# Designing a minibinder against MprA

The target is the transcriptional repressor MprA from Acholeplasmataceae; the sequence used may represent one domain of the protein.

Target sequence: MKKYQNLQTLDINLQKFRKNGAYKRYSKELTDADLNVLFCIKFHDDSREKIKLTDIALRLGLTLPAVTHKVNDLEERGLIIKIASNVDKRIINLEMTTEAHKYVDQVIDKYYSPLIKISNYLGEEDTKALNRIIRKINSLGKLK

Starting binder, 63 residues: MRDLSGYSRDEARRIAREELRELERRIDRAIRAIRRSGDPDAEALENMLLGMVAAARDYIDRN

Predicted starting complex, target first:
Amino acid sequence: MKKYQNLQTLDINLQKFRKNGAYKRYSKELTDADLNVLFCIKFHDDSREKIKLTDIALRLGLTLPAVTHKVNDLEERGLIIKIASNVDKRIINLEMTTEAHKYVDQVIDKYYSPLIKISNYLGEEDTKALNRIIRKINSLGKLK
Amino acid sequence: MRDLSGYSRDEARRIAREELRELERRIDRAIRAIRRSGDPDAEALENMLLGMVAAARDYIDRN
């Protein structure tokens, strides 16, 4: 899943360049905003701990309240389960439901197929470089 | 690579434009590889890559 984490990072960085307007629908059930969160859970690659809200906020470059709002919406729709950590009850871990896995698996190949092909033509080194370059350019918007 | 926080806006823009030129070079290499491959999706893949450059340039210009 590390390959998909890098591809998701590229995708998220590219989304930040876009203005409102163009929207490609990959699913009748899930918006791109829904998919961004669910893909974070799907691609989480840390065997020591399950993904939590702060991980998603960092990955997506969103505020914690914005992520919490989306996660609550997905939970109400039966797509995410919140699991209290046995070690620290203040930590809420996240899993996808069986229904969410079904929807995500239906679209994941179509969603990532163009980026997979592009990454193959770039090669691993250039794909990583693009991520660094685009992330740096994106930070220009954070200046006052 | 550090982000651009800590630079003046003028210097941050200058650095971002240098990064854009590097992005263009790497994308141009990929486009050449796509053209040599005979990939039936070549035009769509090239358009996506060129779209990345255009989007980055527009982002820099408006910030």

The site is largely helical and joins two stretches of the target, Leu14 to Lys19 and Pro114 to Lys144. It mixes hydrophobic side chains, including Phe17, Ile118, Tyr121 and Ile137, with charged ones such as Arg18, Lys117, Asp126 and Lys136. The binder meets it with two helices and the adjoining loops.

All structures and binding effects here are model predictions, and experiments might show something different. Each trial makes three mutations in the binder and is compared with the working design, the best so far. Because the mutations arrive together, explanations of their individual effects are inferences.

## Helix 2 and its neighbours

Trial 1 introduces Ser37Ala, Ala55Asp and Tyr59Phe, and scores above the starting binder. Asp55, in helix 2, still lies against target Phe17 and adds a salt bridge to target Arg18. Phe59 gives up the tyrosine's hydrogen bonds to the backbone of target Asn138 and Gly141, but packs against both, along with Phe17 and Ile137. Ala37, in helix 1, likewise loses a hydrogen bond to target Tyr121 while staying in contact. The new charge pair may outweigh these losses, since hydrogen bonds often gain little over those made with water. This variant becomes the working design.

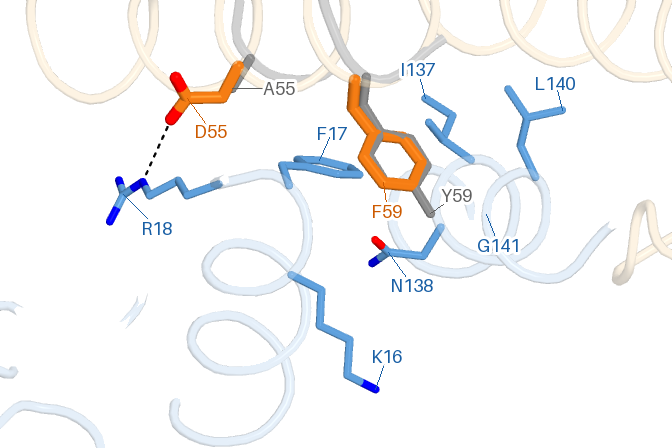
Tyr59Phe and Ala55Asp near target Phe17, Arg18 and Ile137, with old side chains in gray, new ones in orange and target residues in blue. These views use one predicted model apiece and draw its polar contacts as dashes; only those that persist from model to model count as bonds in the text.

Trial 2, with Arg2Gly, Arg26Phe and Phe59Leu, scores below the working design. Phe26, in helix 1, cannot keep the arginine's salt bridge to target Asp126. Leu59 retains target Phe17 and Ile137 but exchanges Asn138 and Gly141 for Leu140, so it may fill this spot less well than a flat ring. Position 2 only grazes the target either way.

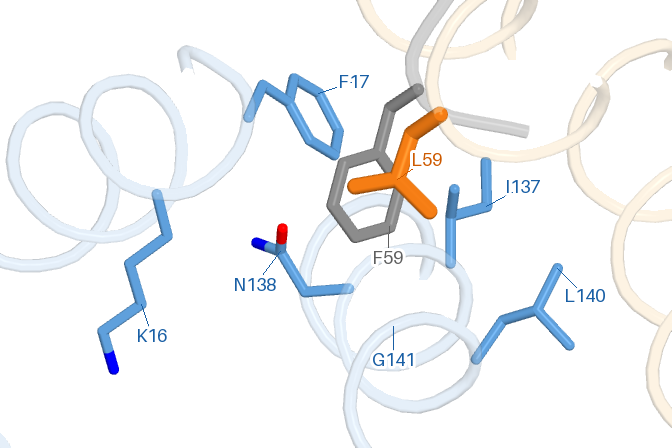
Phe59Leu among target Phe17, Ile137, Asn138, Leu140 and Gly141.

In trial 3, Glu22Ile, Ile60Phe and Arg62Lys score far below the working design. Ile22 loses the glutamate's contact with target Ile133, and Phe60 holds Ile137 but not Leu140. Near the end of helix 2, Arg62 donates a hydrogen bond to the backbone of target Phe17 and rests against Lys19, whereas Lys62 makes no lasting contact. The arginine's shape and hydrogen-bonding groups seem to offer more than charge alone.

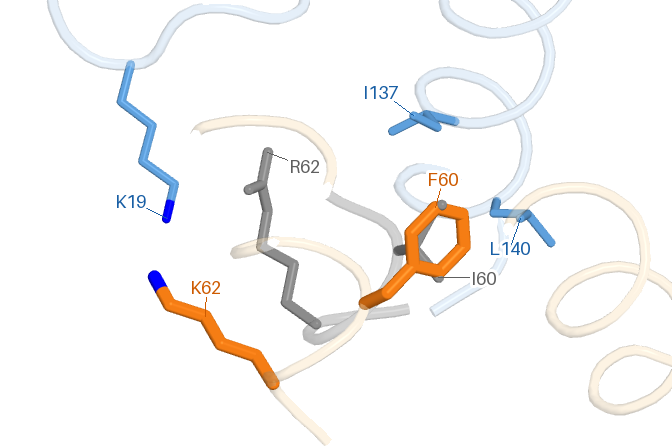
Arg62Lys and Ile60Phe beside target Lys19, Ile137 and Leu140, with the old binder laid onto the new pose.

Trial 4 combines Arg2Lys, Met48Tyr and Leu49Ala, and scores above the working design. In helix 2, Tyr48 keeps the methionine's contacts with target Pro114 and Ile118 and adds Leu115. Ala49 largely withdraws from Ile118, which binder Met52 now reaches, while Lys2 remains peripheral. A broad ring beside a small neighbour plausibly fits this hydrophobic patch better. All three mutations are carried into the new working design.

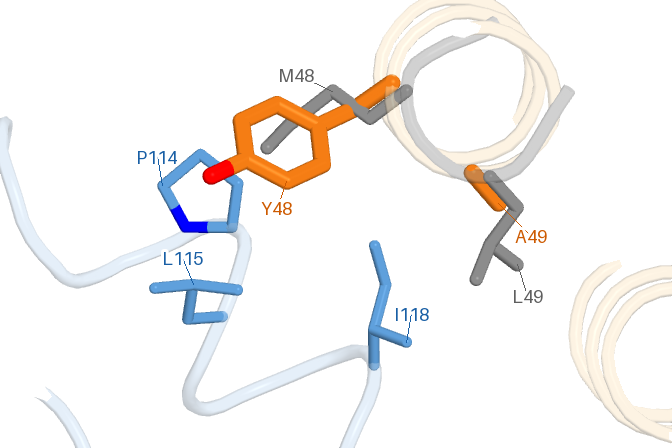
Met48Tyr and Leu49Ala against target Pro114, Leu115 and Ile118.

With Leu4Ile, Tyr48Leu and Ala56Val, trial 5 scores below the working design. Leu48 gives up target Leu115, consistent with a benefit from the ring. In the N-terminal loop, Ile4 loses the leucine's packing on target Lys136 and Leu140 and its backbone hydrogen bond to Ser139. Val56 adds target Ile137 to its Phe17 contact, evidently without making up the difference.

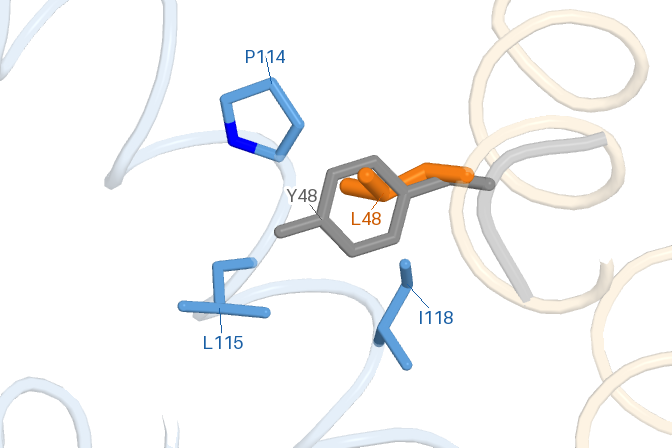
Tyr48Leu beside target Pro114, Leu115 and Ile118.

## Helix 1 and the surrounding contacts

Trial 6 makes Glu19Leu, Ala49Gln and Asp55Gly, and scores far below the working design. Leu19, in helix 1, packs on target Lys136 and Ile137 as the glutamate does, but cannot pair with the lysine's charge. Gly55 loses the salt bridge to target Arg18 and may also destabilize helix 2. Gln49 finds no stable partner. The two lost charge pairs are a likely cause.

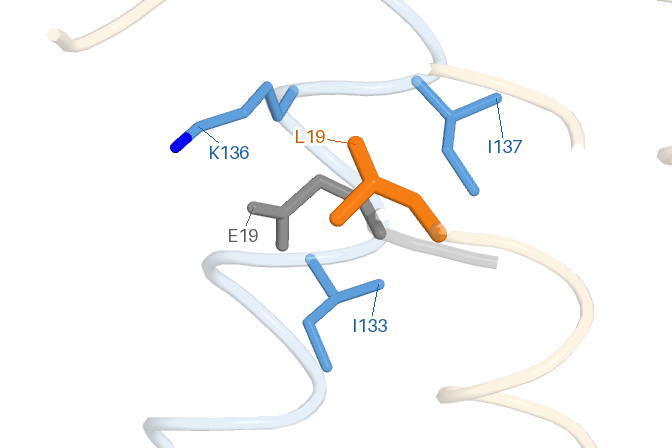
Glu19Leu near target Ile133, Lys136 and Ile137.

Glu19Asp, Ile27Asn and Phe59Leu put trial 7 far below the working design. Asp19 preserves the salt bridge to target Lys136, but the shorter side chain no longer packs on Lys136 or Ile137. Polar Asn27 loses the isoleucine's contact with target Leu130, and Leu59 again misses Asn138 and Gly141. Keeping a charge pair appears insufficient when packing thins in several places.

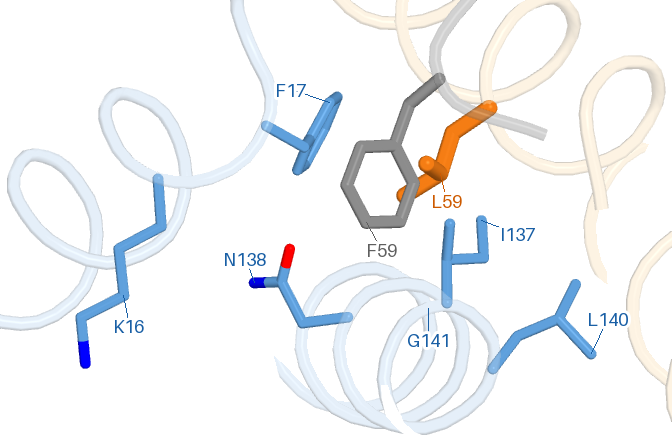
Phe59Leu with target Phe17, Ile137, Asn138 and Gly141.

Trial 8 carries Arg13Phe, Glu19Lys and Ile60Leu. It scores far below the working design, and no reliable complex is predicted, so only the old contacts can guide interpretation. Lys19 would place a positive charge where the binder's glutamate pairs with target Lys136. Leu60 reshapes a side chain touching target Ile137 and Leu140, while the replaced Arg13 only brushes Leu140.

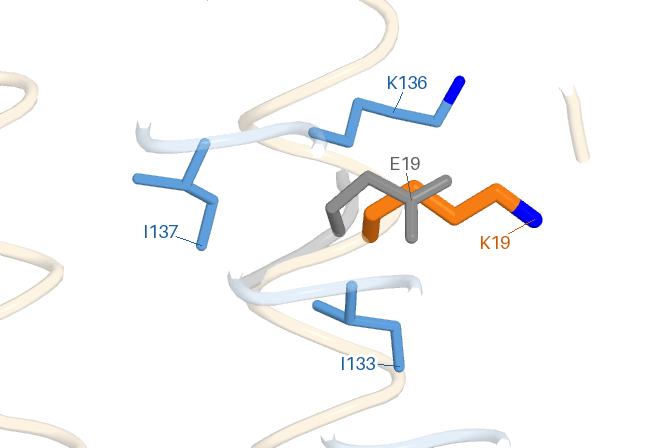
Glu19Lys beside target Ile133, Lys136 and Ile137.

In trial 9, Ile34Leu, Asp55Glu and Phe59Tyr score far below the working design, with the binder's placement uncertain. Leu34 moves the branch point of a helix 1 side chain that rests on target Tyr121. Glu55 lengthens the partner of target Arg18, and Tyr59 restores the starting residue. The old contacts do not explain why such conservative changes cost so much.

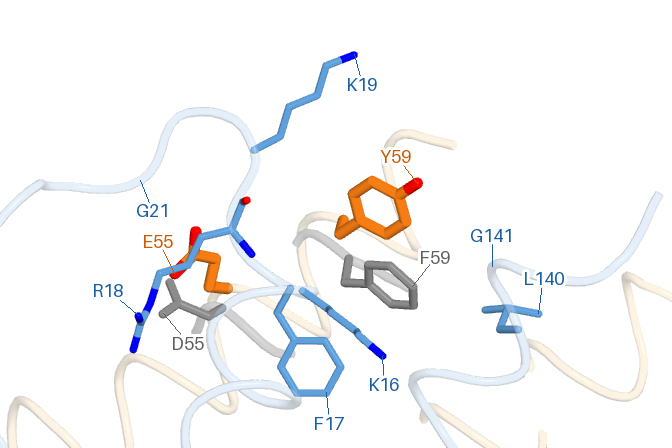
Phe59Tyr and Asp55Glu near target Phe17, Arg18 and Gly141, with the variant laid onto the earlier design's pose.

Trial 10 joins Arg26Glu to Ile34Leu and Phe59Tyr, and also scores far below the working design, without a dependable pose. Glu26 would face target Asp126 with a like charge in place of a salt bridge. Repulsion is plausible, but the other two mutations are shared with trial 9 and may contribute.

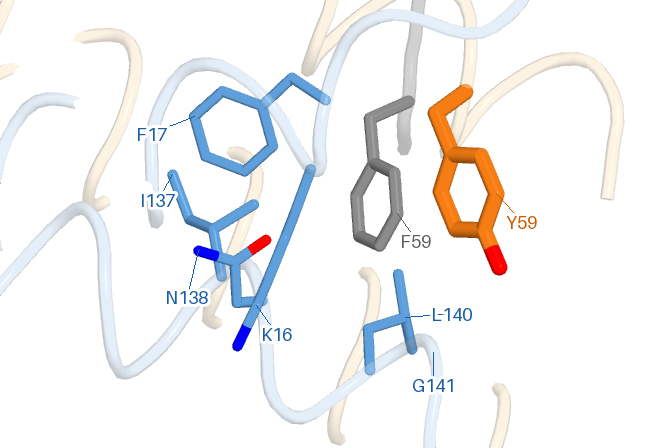
Phe59Tyr near target Phe17, Ile137 and Asn138, with the variant superimposed on the earlier design's pose.

## The loops and helix ends

Trial 11 tests Lys2Gln, Ala49Phe and Arg62Asp, which score below the working design. Asp62 gains a salt bridge to target Lys19 but loses the hydrogen bond to the Phe17 backbone. Phe49 reaches target Ile118 and Leu122, yet binder Leu45 and Tyr48 lose Pro114, and Met52 loses Ile118. The added bulk may displace its neighbours. Gln2 makes only glancing contacts.

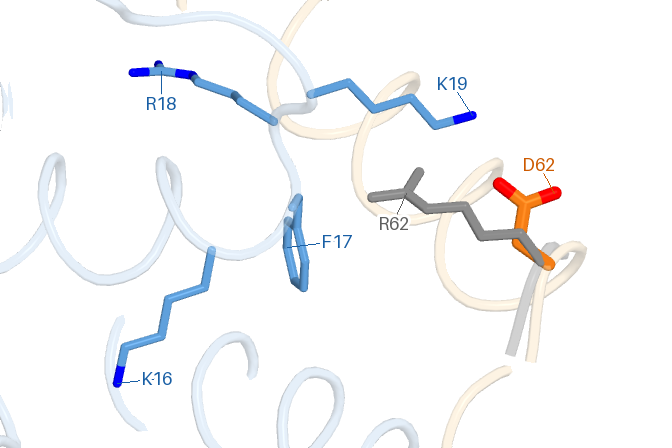
Arg62Asp beside target Lys16, Phe17, Arg18 and Lys19.

With Asp39Asn, Leu45Arg and Arg62Leu, trial 12 scores far below the working design and gives no trustworthy pose. Asp39, in the loop between the helices, pairs with target Lys117 and hydrogen-bonds to Tyr121; asparagine lacks the charge for that pairing. Arg45 would put a positive charge where leucine packs on target Pro114 and Lys117. Leu62 has no side-chain donor for the target backbone.

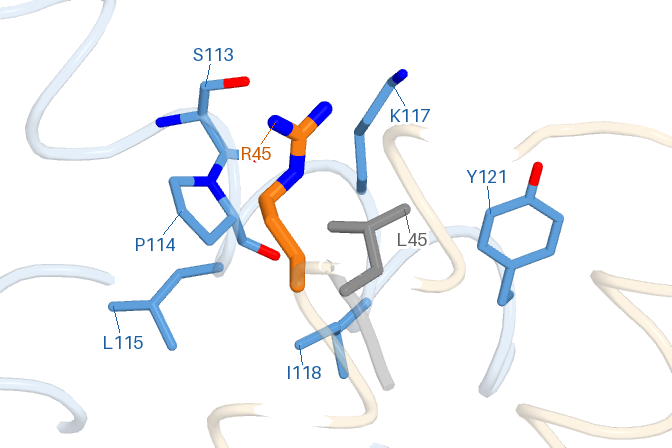
Leu45Arg near target Pro114, Lys117 and Ile118, with the variant laid onto the earlier design's pose.

Asp3Pro, Ile34Val and Asp41Pro leave trial 13 far below the working design. Val34 still touches target Tyr121, but Pro3 loses Ser139 and Pro41 loses the salt bridge to Lys117. Binder Asp39 also loses its bridge to that lysine and its packing on Tyr121, suggesting that proline's rigid backbone disturbs the connecting loop.

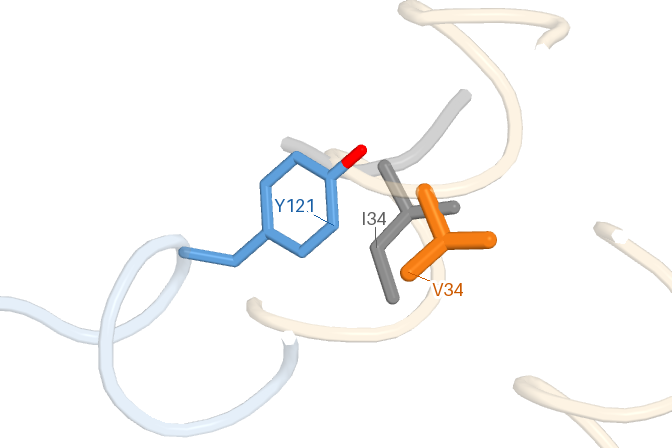
Ile34Val against target Tyr121.

Trial 14, comprising Arg29Glu, Asp39Lys and Arg62Phe, scores far below the working design, and its binding mode is unresolved. Two salt bridges would become like-charge encounters: binder Glu29 with target Asp126, and binder Lys39 with target Lys117. Phe62 also removes the arginine's hydrogen-bonding group.

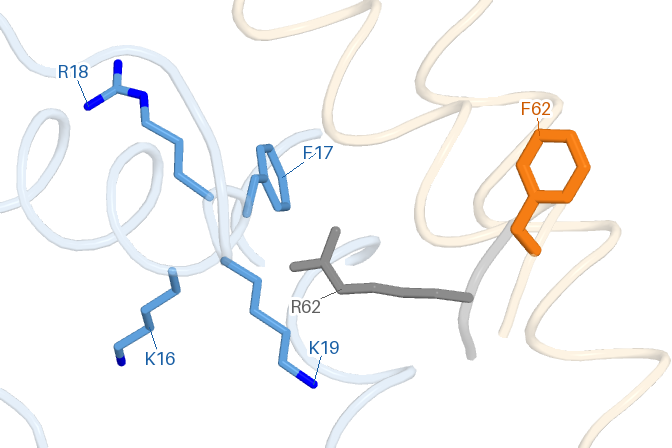
Arg62Phe near target Phe17 and Lys19, with the variant superimposed on the earlier design's pose.

## Packing along both helices

In trial 15, Ala12Tyr, Arg26Lys and Ala56Asp score far below the working design, with no credible placement on the target. Asp56 would press a charge against target Phe17, where alanine provides a small nonpolar contact. Tyr12 adds bulk near target Leu140 and Leu143. Lys26 retains the charge that complements target Asp126, though with a different geometry.

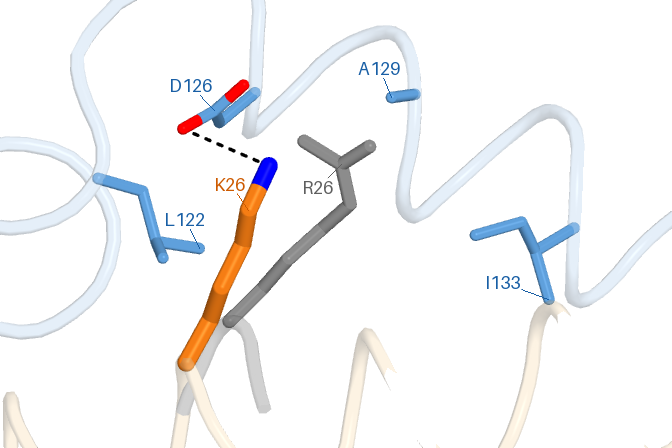
Arg26Lys near target Leu122, Asp126, Ala129 and Ile133.

Trial 16 brings together Phe59Tyr, Ile60Val and Arg62Phe, and scores below the working design. Tyr59 regains its hydrogen bonds to the backbone of target Asn138 and Gly141, so tyrosine alone is unlikely to explain the uncertain poses of trials 9 and 10. The smaller Val60 scarcely reaches target Ile137 and Leu140, and Phe62 only skims Lys19, with no bond to Phe17. These losses may outweigh the restored bonds.

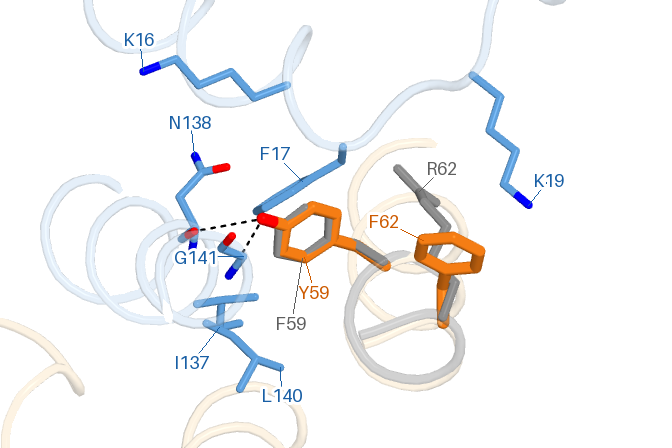
Phe59Tyr and Arg62Phe among target Phe17, Lys19, Asn138 and Gly141.

Leu4Phe, Ile60Phe and Arg62Gln place trial 17 below the working design. Phe4 spreads across target Lys136, Ser139, Leu140 and Leu143, but the backbone hydrogen bond to Ser139 is gone. Phe60 touches Leu140 without Ile137, and Gln62 hydrogen-bonds to target Lys19 instead of Phe17. Binder Glu19 also loses its salt bridge, so wider packing by the loop appears to come with costs elsewhere.

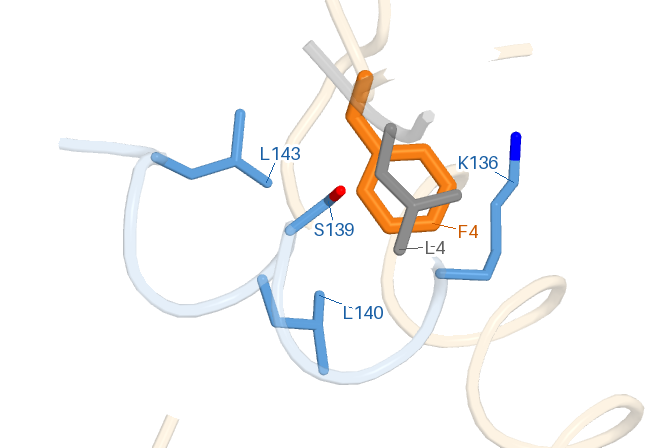
Leu4Phe against target Lys136, Ser139, Leu140 and Leu143.

Trial 18 introduces Ala33Leu, Leu45Val and Ile60Phe, scoring far below the working design with no well-defined complex. Leu33 could crowd target Tyr121, which alanine already touches. Val45 is shorter and less suited to a helix than the leucine resting on target Pro114 and Lys117. Phe60, in the earlier variants, holds only one of the isoleucine's two partners.

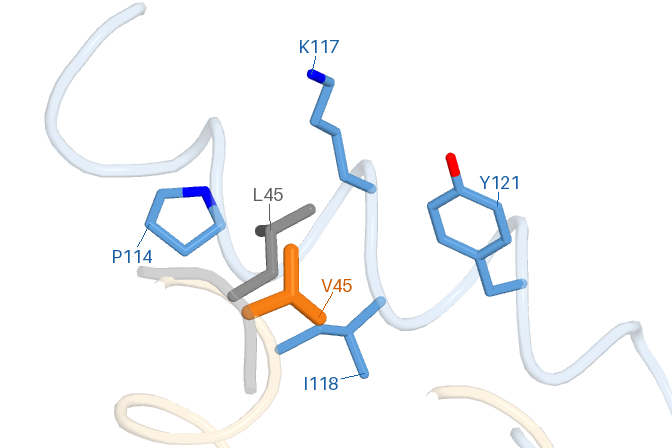
Leu45Val near target Pro114, Lys117, Ile118 and Tyr121, with the variant laid onto the earlier design's pose.

With Lys2Ile, Asp41Arg and Asp55Met, trial 19 scores far below the working design, and the binder has no settled pose. Arg41 reverses a charge paired with target Lys117, and Met55 removes the partner of target Arg18. These probably matter more than Ile2, at a position that hardly meets the target.

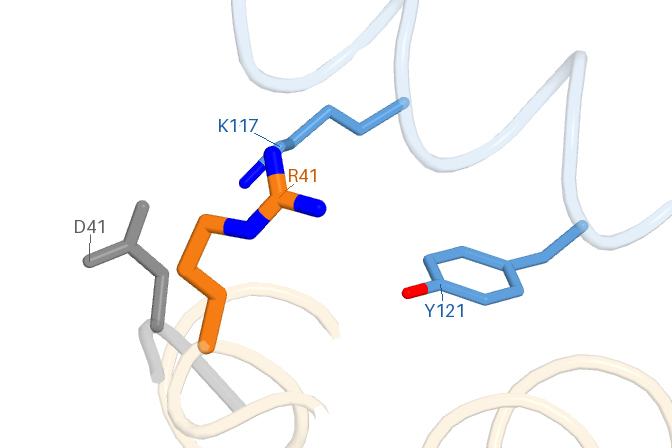
Asp41Arg beside target Lys117 and Tyr121, with the variant superimposed on the earlier design's pose.

## What the target favors

The best design is that of trial 4, carrying Arg2Lys, Ser37Ala, Met48Tyr, Leu49Ala, Ala55Asp and Tyr59Phe. It scores far above the starting binder, and its interface is predicted with confidence.

Final sequence: MKDLSGYSRDEARRIAREELRELERRIDRAIRAIRRAGDPDAEALENYALGMVADARDFIDRN

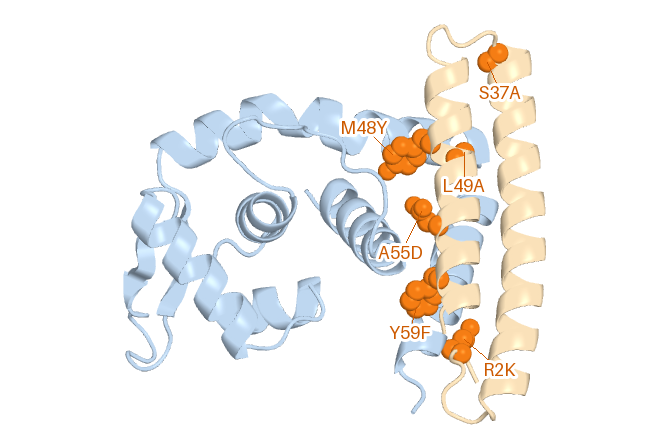
The final complex, with the target pale blue, the binder pale orange and side chains that differ from the start shown as orange spheres.

The predictions favor closely fitted hydrophobic contacts, although no trial isolates a single mutation. On helix 2, they favor an aromatic ring at 48 over target Pro114, Leu115 and Ile118, with a small residue at 49 and leucine at 45. Around target Phe17, Ile137 and Leu140, they favor alanine at 56, phenylalanine at 59 and isoleucine at 60. On helix 1, Ile27 meets target Leu130, while Ala33, Ile34 and Ala37 lie against Tyr121.

The favored charges complement the target's. Binder Glu19 pairs with Lys136, Asp39 and Asp41 with Lys117, Asp55 with Arg18, and Arg26 and Arg29 with Asp126. Binder Arg62 and the backbone of Leu4 add hydrogen bonds at the edge of the site.

The predictions argue against removing or reversing these charges, putting polar groups on hydrophobic contacts, and introducing proline into the contacting loops. Extra bulk and seemingly conservative swaps also call for caution, since a new contact may come at the expense of its neighbours.